# Reshaping a minibinder against Tbd_1846

The starting design was a helical minibinder of 63 residues, set against the nucleotide-binding protein Tbd_1846 from Thiobacillus denitrificans. All structures and binding outcomes here were predicted by computer, not measured.

Target sequence: MPSFDIVSEVDKQEVRNAIDQVNKEVSTRFDFKGSDARVEQSDYALTVYADTDFQLDQVQDILSQKLSKRGVDVKCLDTGNVEKVSGNKVKRSVTVKTGVGTELAKKIVKCIKDSKLKVQASIQGETVRVSGAKRDVLQETIALVKKSVSDFPLQYQNFRD

Starting binder: ESLVAQFYKLLERLVKEGDRSRESFRRLAKEFVEENKDKVTPEEQEFFYEYADKFYLYVKRRQ

Backbone model:
């Protein structure tokens, strides 16, 4: 039975490469001279450091640019609140969200169900599997989901017959 | 303390005193560049005007 998966994947190496570019640029720019401005990474959990709130926004703008250039959609970023650290400096957590979370997966399944398209949708961990007898109905389902979910990046893959 | 850090503190003081105007930030940049003209390159001098404009947009966003 024809099927495909709805996923939200982020290439961890591209995230690492973007972070390396941010830190290289920040280390050489005149506006960051003498500052603690940098990005630290633990898997998909990023921490942006700066000396001031203003500088924090500047570093995050660079981060967003480098991620976007490498195909990481900034809509997957979840930005926390500014926190104070020693020396009156600041940090902010930025999480790179991956996978189709439970709430979004339920929204997608409901959207497909309400459409009356001749497909079945099921939640499979952090993905949604869509199956149906006709390939053209699967393509209609993709178009529907794209229109219904515009605030988070999705990919459509693992097409099977 | 870097020149950029010194300049930031002057801008922050203006905001603390209730002055959030682009004109005042630009005037401060002009004065700062003149006071430090022999310590910065021409490219670095232009930086302070650009920095003042970025700071204005940042402050405006927080109103």
């Amino acid at each position: 039975m024809p099927s495909f998966d709805i996923v939200s994947e982020v290439d961890k190496q591209e995230v690492r490469n973007a972070i390396d570019q941010v830190n290289k640029e920040v280390s050489t720019r005149f506006d960051f001279k003498g500052s603690d401005a940098r990005v630290e990474q633990s898997d998909y959990a990023l921490t942006v450091y700066a000396d001031t709130d203003f500088q924090l926004d500047q570093v995050q703008d660079i981060l967003s640019q480098k991620l976007s250039k490498r195909g990481v959609d900034v809509k997957c970023l979840d930005t926390g609140n500014v926190e104070k650290v020693s020396g009156n400096k600041v940090k902010r957590s930025v999480t790179v969200k991956t996978g189709v979370g439970t709430e979004l997966a339920k929204k997608i399944v409901k959207c497909i169900k309400d459409s009356k398209l001749k497909v079945q949708a099921s939640i499979q961990g952090e993905t949604v599997r869509v199956s149906g007898a006709k390939r053209d109905v699967l393509q209609e389902t993709i178009a529907l989901v794209k229109k219904s979910v515009s605030d988070f990046p999705l990919q459509y893959q693992n097409f099977r017959d | 303390e870097s020149l950029v850090a010194q300049f930031y503190k002057l801008l922050e003081r203006l905001v603390k005193e209730g002055d959030r105007s682009r004109e005042s930030f630009r005037r401060l940049a002009k004065e700062f560049v003149e006071e430090n003209k022999d310590k910065v390159t021409p490219e670095e001098q232009e930086f302070f005007y650009e920095y003042a404009d970025k700071f204005y947009l940042y402050v405006k966003r927080r109103q």

The binder met the target with its first and third helices. Binder residues Val4, Glu44, Phe47 and Phe48 gathered around target Phe30, while binder Tyr8, Tyr51, Lys54, Phe55 and Tyr58 lay against target Phe54. Binder Arg61 and Arg62 formed salt bridges with target Asp57.

Each mutant was built on the current lead, the best design up to that point, and compared with it. Residues belong to the binder unless marked as the target's.

## Val4 to Pro

Val4, early in helix 1, rested on target Phe30 and Asp31. The bottom line on proline here was essentially unchanged predicted binding, so valine stayed. Proline kept both contacts, and its backbone-restricting ring was probably tolerated because it sat near the start of the helix.

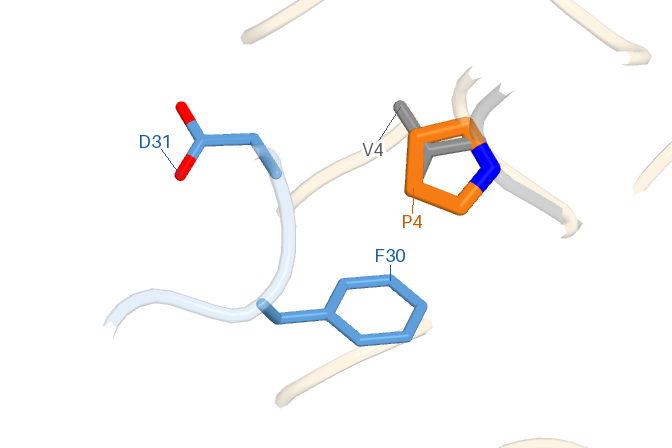
Val4 to Pro beside target Phe30 and Asp31, with the old side chain gray, the new one orange and target residues blue. These views use one predicted model apiece and draw its polar contacts as dashes; a bond that most other predictions lack is treated as absent in the text.

## Tyr51 to Met

Tyr51, in helix 3, lay against target Phe54. What methionine produced was weaker modelled binding, and it was not kept. The binder shifted, Met51 met target Phe30 and Asp31 instead, and Tyr8 left target Thr52. A rigid ring may have positioned the helix better than a flexible chain.

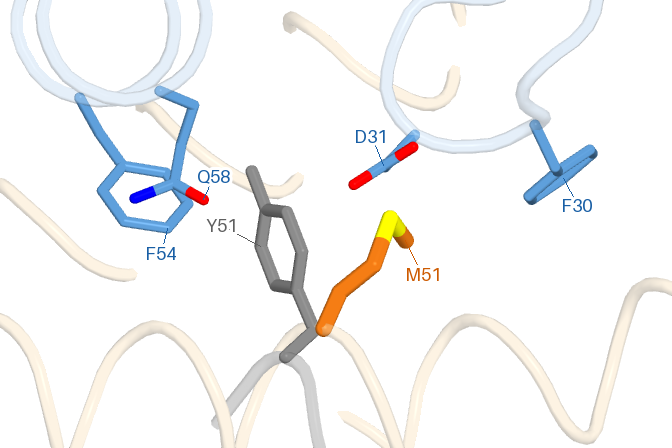
Tyr51 to Met, with target Phe30, Asp31, Phe54 and Gln58.

## Val40 to Leu, Phe47 to Asp, Tyr58 to Trp

Loop residue Val40 had no lasting target contact. In helix 3, Phe47 touched target Phe30, and Tyr58 covered target Asp53, Phe54 and Asp57. Our calculations indicated that these swaps favored complex formation, and the mutant became the current lead.

Trp58 kept the old packing and added a hydrogen bond to target Asp57. Its broad indole ring, with an NH that can donate to a carboxylate, plausibly suited this aromatic and acidic patch, though this mutant alone could not apportion credit.

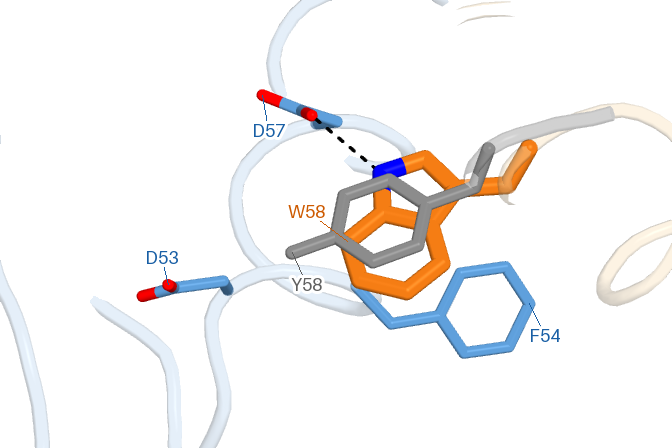
Tyr58 to Trp, with target Asp53, Phe54 and Asp57.

## Glu1 to Gly, Lys54 to Arg, Trp58 to Tyr

Terminal Glu1 had no regular partner, Lys54 paired with target Asp31 near the like-charged target Arg29, and Trp58 hydrogen-bonded to target Asp57. Against the current lead, this mutant probably lost on predicted affinity and was set aside. Arg54 gained a hydrogen bond to target Gln58, but Tyr58 lacked the one to target Asp57, perhaps the costlier change.

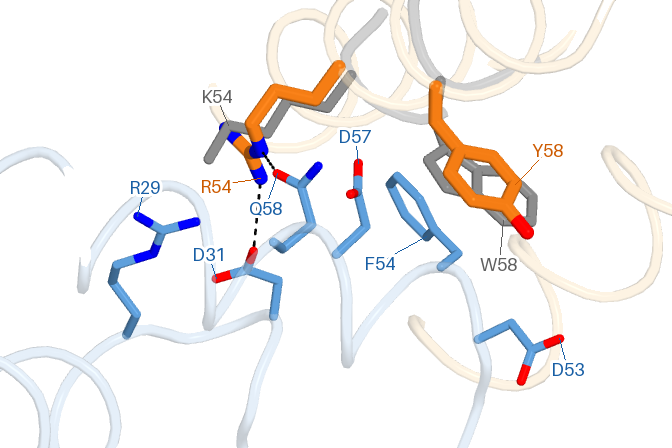
Trp58 to Tyr and Lys54 to Arg, with target Arg29, Asp31, Asp57 and Gln58.

## Tyr51 to Met, Lys54 to Arg, Trp58 to Tyr

In the current lead, Tyr51 spanned target Phe30, Asp31 and Phe54, Lys54 paired with target Asp31, and Trp58 covered target Asp53, Phe54 and Asp57. The bottom line was far poorer computed binding, and the lead stood. Met51 did not reach target Phe54, and Tyr58 missed target Asp53, suggesting that packing had thinned on that side of the site.

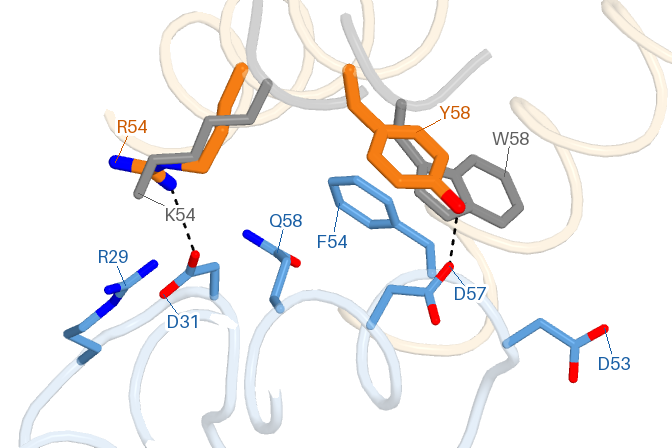
Trp58 to Tyr and Lys54 to Arg, with target Asp31, Asp53, Phe54 and Asp57.

## Val4 to Tyr, Asp47 to Leu, Phe55 to Val

Val4 and Asp47 both touched target Phe30, while Phe55 in helix 3 met target Phe54. What these swaps produced was weaker predicted binding, so none was retained. Each new residue kept its predecessor's partners, but Phe48 came off target Phe30. Extra bulk at position 4 or the missing ring at 55 could have contributed.

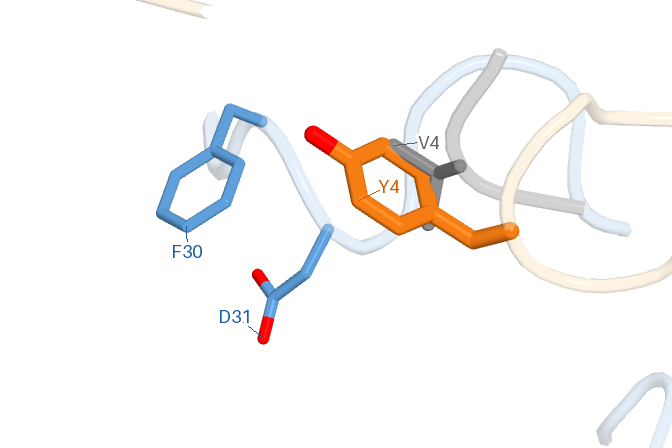
Val4 to Tyr, with target Phe30 and Asp31.

## Val4 to Tyr, Tyr8 to Met, Lys54 to His

Val4 sat on target Phe30 and Asp31, Tyr8 in helix 1 on target Thr52 and Phe54, and Lys54 paired with target Asp31. Our calculations indicated that this set strongly disfavored complex formation, and it was dropped. The binder could not be placed reliably, leaving no contacts to interpret.

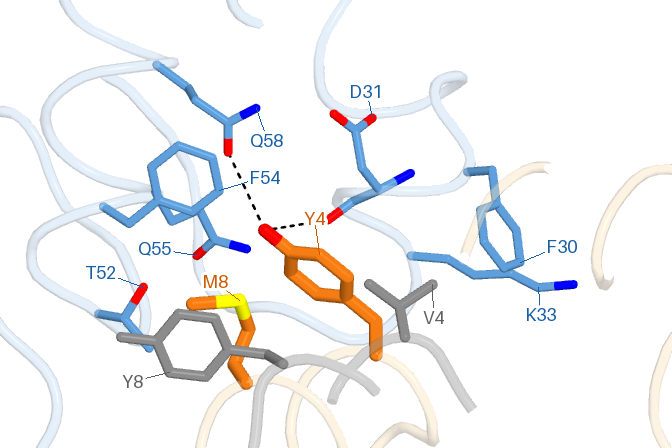
Val4 to Tyr and Tyr8 to Met, with target Phe30, Asp31, Thr52 and Phe54.

## Leu11 to Met, Glu17 to Arg, Trp58 to Tyr

Leu11 and Glu17, in helix 1, made no consistent target contact, whereas Trp58 lay over target Asp53, Phe54 and Asp57. Against the current lead, the mutant lost heavily on modelled affinity and was discarded. Tyr58 gave up both the packing on target Asp53 and the hydrogen bond to target Asp57, making it the likeliest cause.

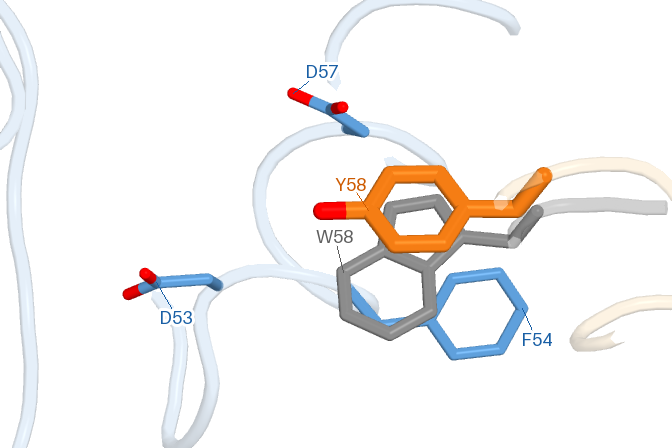
Trp58 to Tyr, with target Asp53, Phe54 and Asp57.

## Trp58 to Tyr

This swap isolated Trp58, with its packing on target Asp53, Phe54 and Asp57. The bottom line was far poorer predicted binding, so tryptophan stayed.

Here tyrosine did hydrogen-bond to target Asp57, yet it missed target Asp53. Further away, Tyr8 left target Thr52 and Phe48 left target Phe30. The hydrogen bond alone was apparently insufficient, and the larger ring may have helped seat the whole binder.

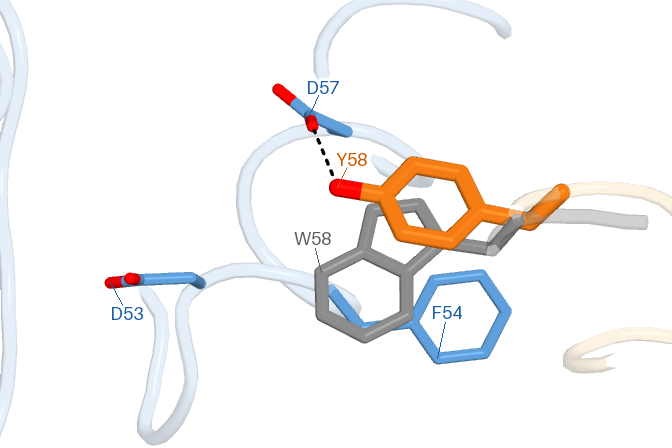
Trp58 to Tyr beside target Asp53, Phe54 and Asp57.

## Ser2 to Pro, Glu17 to Arg, Phe48 to Val

Ser2, just before helix 1, grazed target Lys33, Glu17 had no regular partner, and Phe48 leaned on target Phe30. What the swaps produced was much weaker computed binding, and they were not kept. Pro2 met target Gly34, Val48 only brushed target Phe30, and Tyr8 lost target Thr52. Looser packing was a possible cause, but no single swap could be blamed.

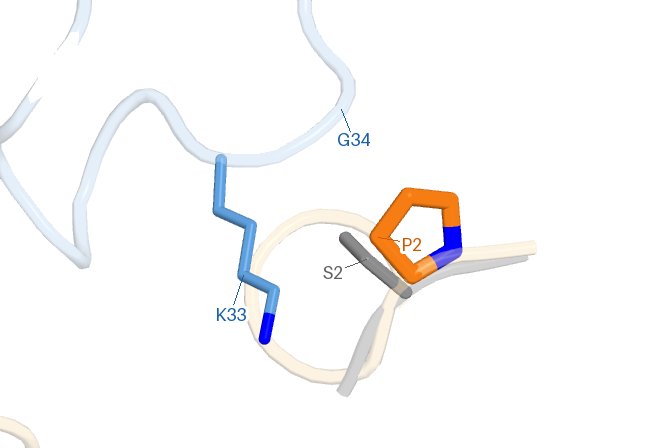
Ser2 to Pro, with target Lys33 and Gly34.

## Val4 to Arg, Phe48 to Met, Lys54 to Thr

Val4 and Phe48 flanked target Phe30, and Lys54 paired with target Asp31. Our calculations indicated that these swaps greatly disfavored the complex, so the lead held. No dependable binding arrangement emerged. A long, charged arginine might have fitted poorly beside the target's ring, but there were no contacts to confirm it.

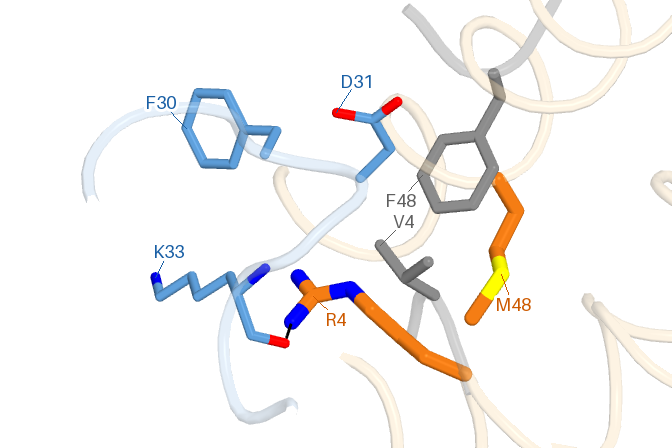
Val4 to Arg and Phe48 to Met, with target Phe30, Asp31 and Lys33.

## Val4 to Met, Phe55 to Leu, Arg62 to Lys

Val4 touched target Phe30 and Asp31, Phe55 met target Phe54, and Arg62, late in helix 3, skimmed target Asp53 and Asp57. Against the current lead, this mutant lost by a wide margin on predicted affinity and was dropped. Lys62 formed a salt bridge with target Asp57, but neither Met4 nor Phe48 packed against target Phe30. That loss probably outweighed the new charge pair.

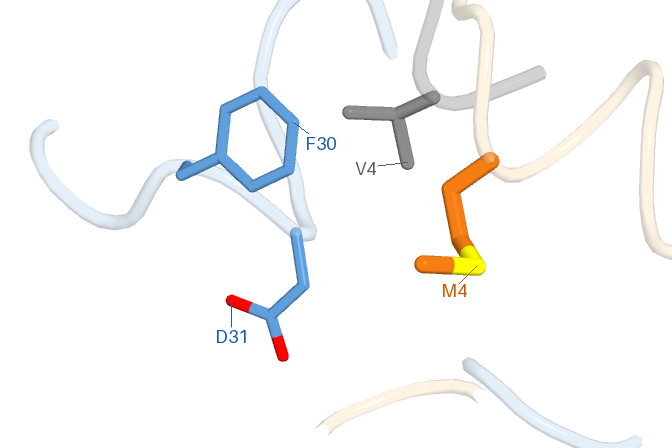
Val4 to Met, with target Phe30 and Asp31.

## Phe48 to Val, Lys54 to Arg, Trp58 to Tyr

Along helix 3, Phe48 met target Phe30, Lys54 paired with target Asp31, and Trp58 covered target Asp53, Phe54 and Asp57. The bottom line was roughly unaffected computed binding, and the lead remained.

Val48 still reached target Phe30, and Arg62 gained a salt bridge with target Asp57. Tyr58 also held on to target Asp53, which may explain why it cost less here than alone. A swap's effect evidently depended on its companions.

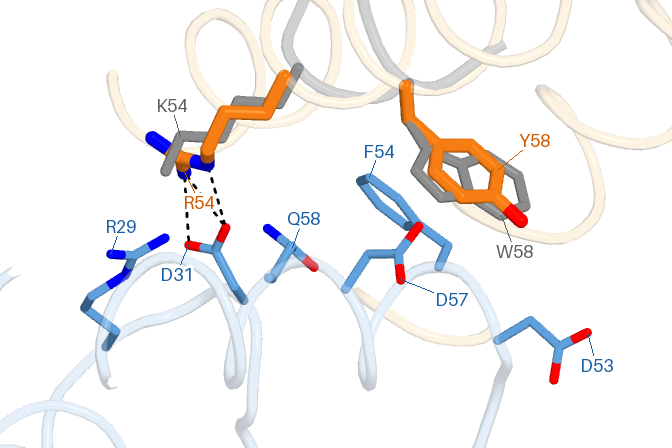
Trp58 to Tyr and Lys54 to Arg, with target Arg29, Asp31, Asp53, Phe54 and Asp57.

## Val4 to Ile, Phe48 to Val, Lys54 to Arg

Val4 and Phe48 shared target Phe30, while Lys54 formed its salt bridge with target Asp31. What these swaps produced was tighter predicted binding, and all three passed into the current lead.

The old contacts survived, Arg54 added a hydrogen bond to target Gln58, and Leu40 joined the packing on target Phe30. Isoleucine, branched like valine but one carbon larger, may have filled its place better, although no mutant tested it alone.

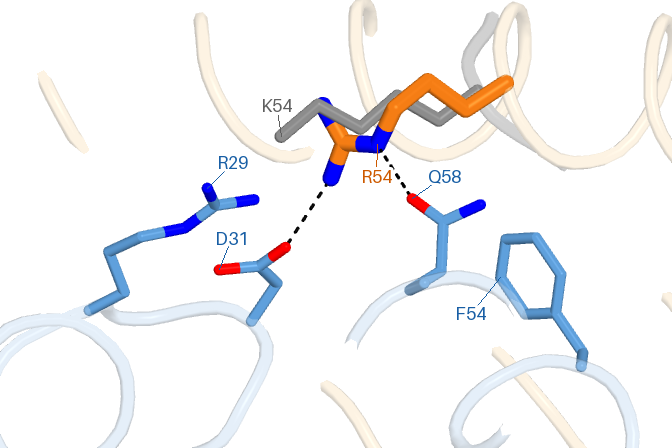
Lys54 to Arg, with target Arg29, Asp31, Phe54 and Gln58.

## Ser2 to Pro, Arg54 to Leu, Trp58 to Tyr

Ser2 now hydrogen-bonded to the backbone of target Lys33, Arg54 engaged target Asp31 and Gln58, and Trp58 covered target Asp53, Phe54 and Asp57. Our calculations indicated that this combination disfavored complex formation, and it was set aside. The binder shifted, the polar links at positions 2 and 54 vanished, and Tyr58 missed target Asp53. Any of these losses could have mattered.

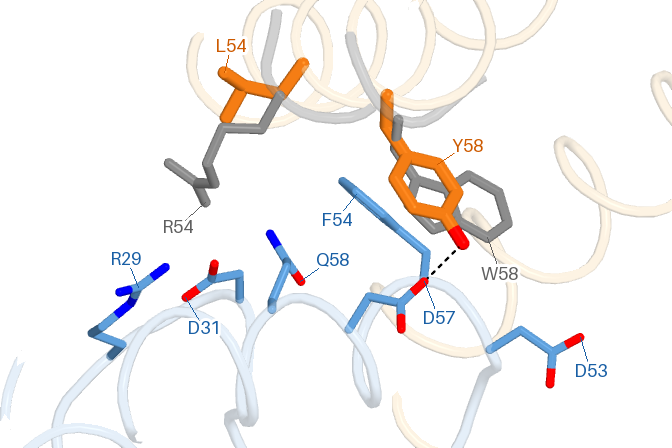
Trp58 to Tyr and Arg54 to Leu, with target Asp31, Asp53, Phe54, Asp57 and Gln58.

## Arg54 to Asp

Arg54 made a salt bridge with target Asp31 and a hydrogen bond to target Gln58, while lying near the positive target Arg29. Against the current lead, the charge-reversed mutant won on predicted affinity and replaced it.

Asp54 gave up both links and rested on target Phe54. The binder moved, bringing Ser2 against target Gly34 and Ser35 and Ala5 against target Asp51, while Asp47 and Val48 left target Phe30. Relief of repulsion from target Arg29 and closer seating of helix 1 were plausible reasons. Removing the positive charge was no guarantee, however, since histidine, threonine and leucine had each appeared here in losing combinations.

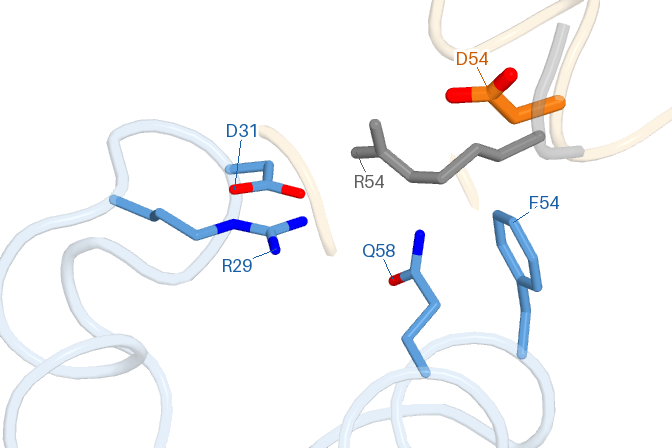
Arg54 to Asp, with target Arg29, Asp31, Phe54 and Gln58.

## Ile4 to Tyr, Tyr8 to Lys, Leu40 to Trp

Ile4 and Leu40 bordered target Phe30, and Tyr8 lay across target Thr52, Phe54 and Gln55. The bottom line was far poorer modelled binding, and nothing was carried forward. With no trustworthy placement of the binder, crowding by two large rings and loss of the Tyr8 ring remained only guesses at the cause.

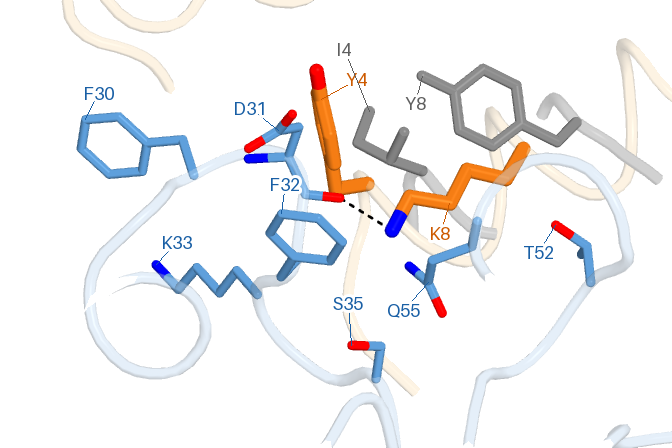
Tyr8 to Lys and Ile4 to Tyr, with target Phe30, Asp31, Thr52 and Gln55.

## Tyr8 to Gln, Tyr51 to Arg, Trp58 to Phe

Tyr8 and Trp58 both touched target Phe54, and Tyr51 lay on target Phe30 and Asp31. What these swaps produced was much weaker predicted binding, so the lead was kept. The complex was too uncertain to inspect, but trading two rings for polar chains and shrinking a third likely removed much of the packing surface.

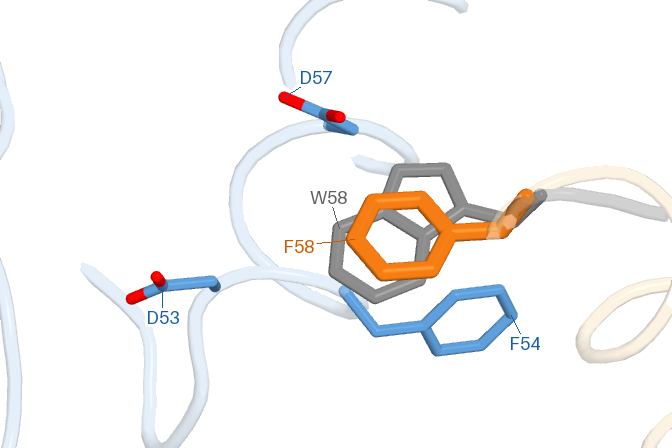
Trp58 to Phe, with target Asp53, Phe54 and Asp57.

## Ile4 to Pro, Lys30 to Arg, Tyr51 to Met

Ile4 and Tyr51 each met target Phe30 and Asp31, while binder Lys30, in helix 2, had no lasting target contact. Our calculations indicated that these swaps disfavored complex formation, and they were not adopted. Pro4 and Met51 kept the same partners, but the binder shifted, taking Ser2 off target Gly34 and Ser35 and Ala5 off target Asp51. Losing that foothold may have been the cost.

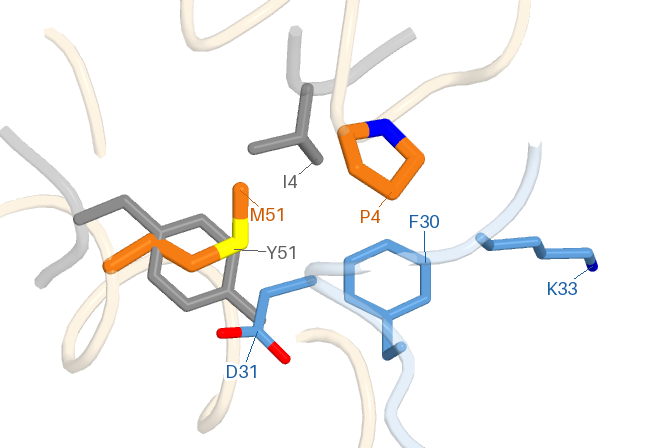
Ile4 to Pro and Tyr51 to Met, with target Phe30, Asp31 and Lys33.

## The final design and what the target wants

The best design overall was the Arg54 to Asp mutant, with a confidently modelled interface and far better predicted binding than the start. It carried Val4 to Ile, Val40 to Leu, Phe47 to Asp, Phe48 to Val, Lys54 to Asp and Tyr58 to Trp.

Final binder: ESLIAQFYKLLERLVKEGDRSRESFRRLAKEFVEENKDKLTPEEQEDVYEYADDFYLWVKRRQ

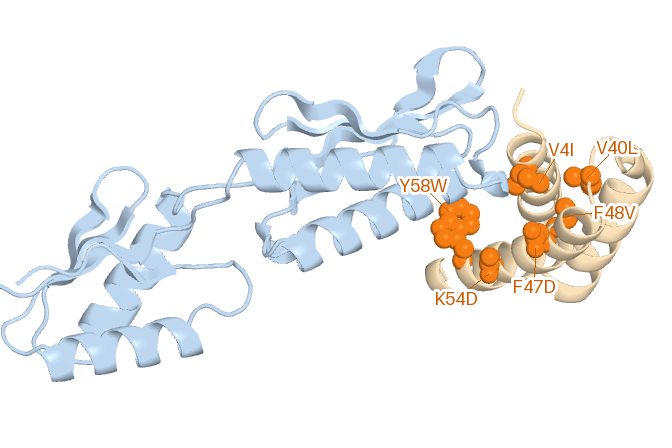
The whole final complex, with the target pale blue, the binder pale orange and side chains that differ from the start as orange spheres.

The predictions favored a binder that covered both of the site's phenylalanines. Around target Phe30, that meant branched aliphatic residues, Ile4 and Leu40, beside Glu44 and the ring of Tyr51. Rings at 47 and 48 were dispensable in the combinations kept. Around target Phe54, it meant aromatic Tyr8, Phe55 and Trp58. Single swaps most directly supported tyrosine over methionine at 51, tryptophan over tyrosine at 58, and aspartate over arginine at 54. Small residues, Ser2 and Ala5, completed the fit against the target's loops.

The predictions argued against methionine at 51 and, in most settings, a smaller ring at 58. With less certainty, because the swaps came in groups, they also disfavored long or bulky residues at 4, proline at 2, and removal of the rings at 8 and 55. Added salt bridges did not make up for lost packing, so the favored course was to secure the fit around the two target rings first.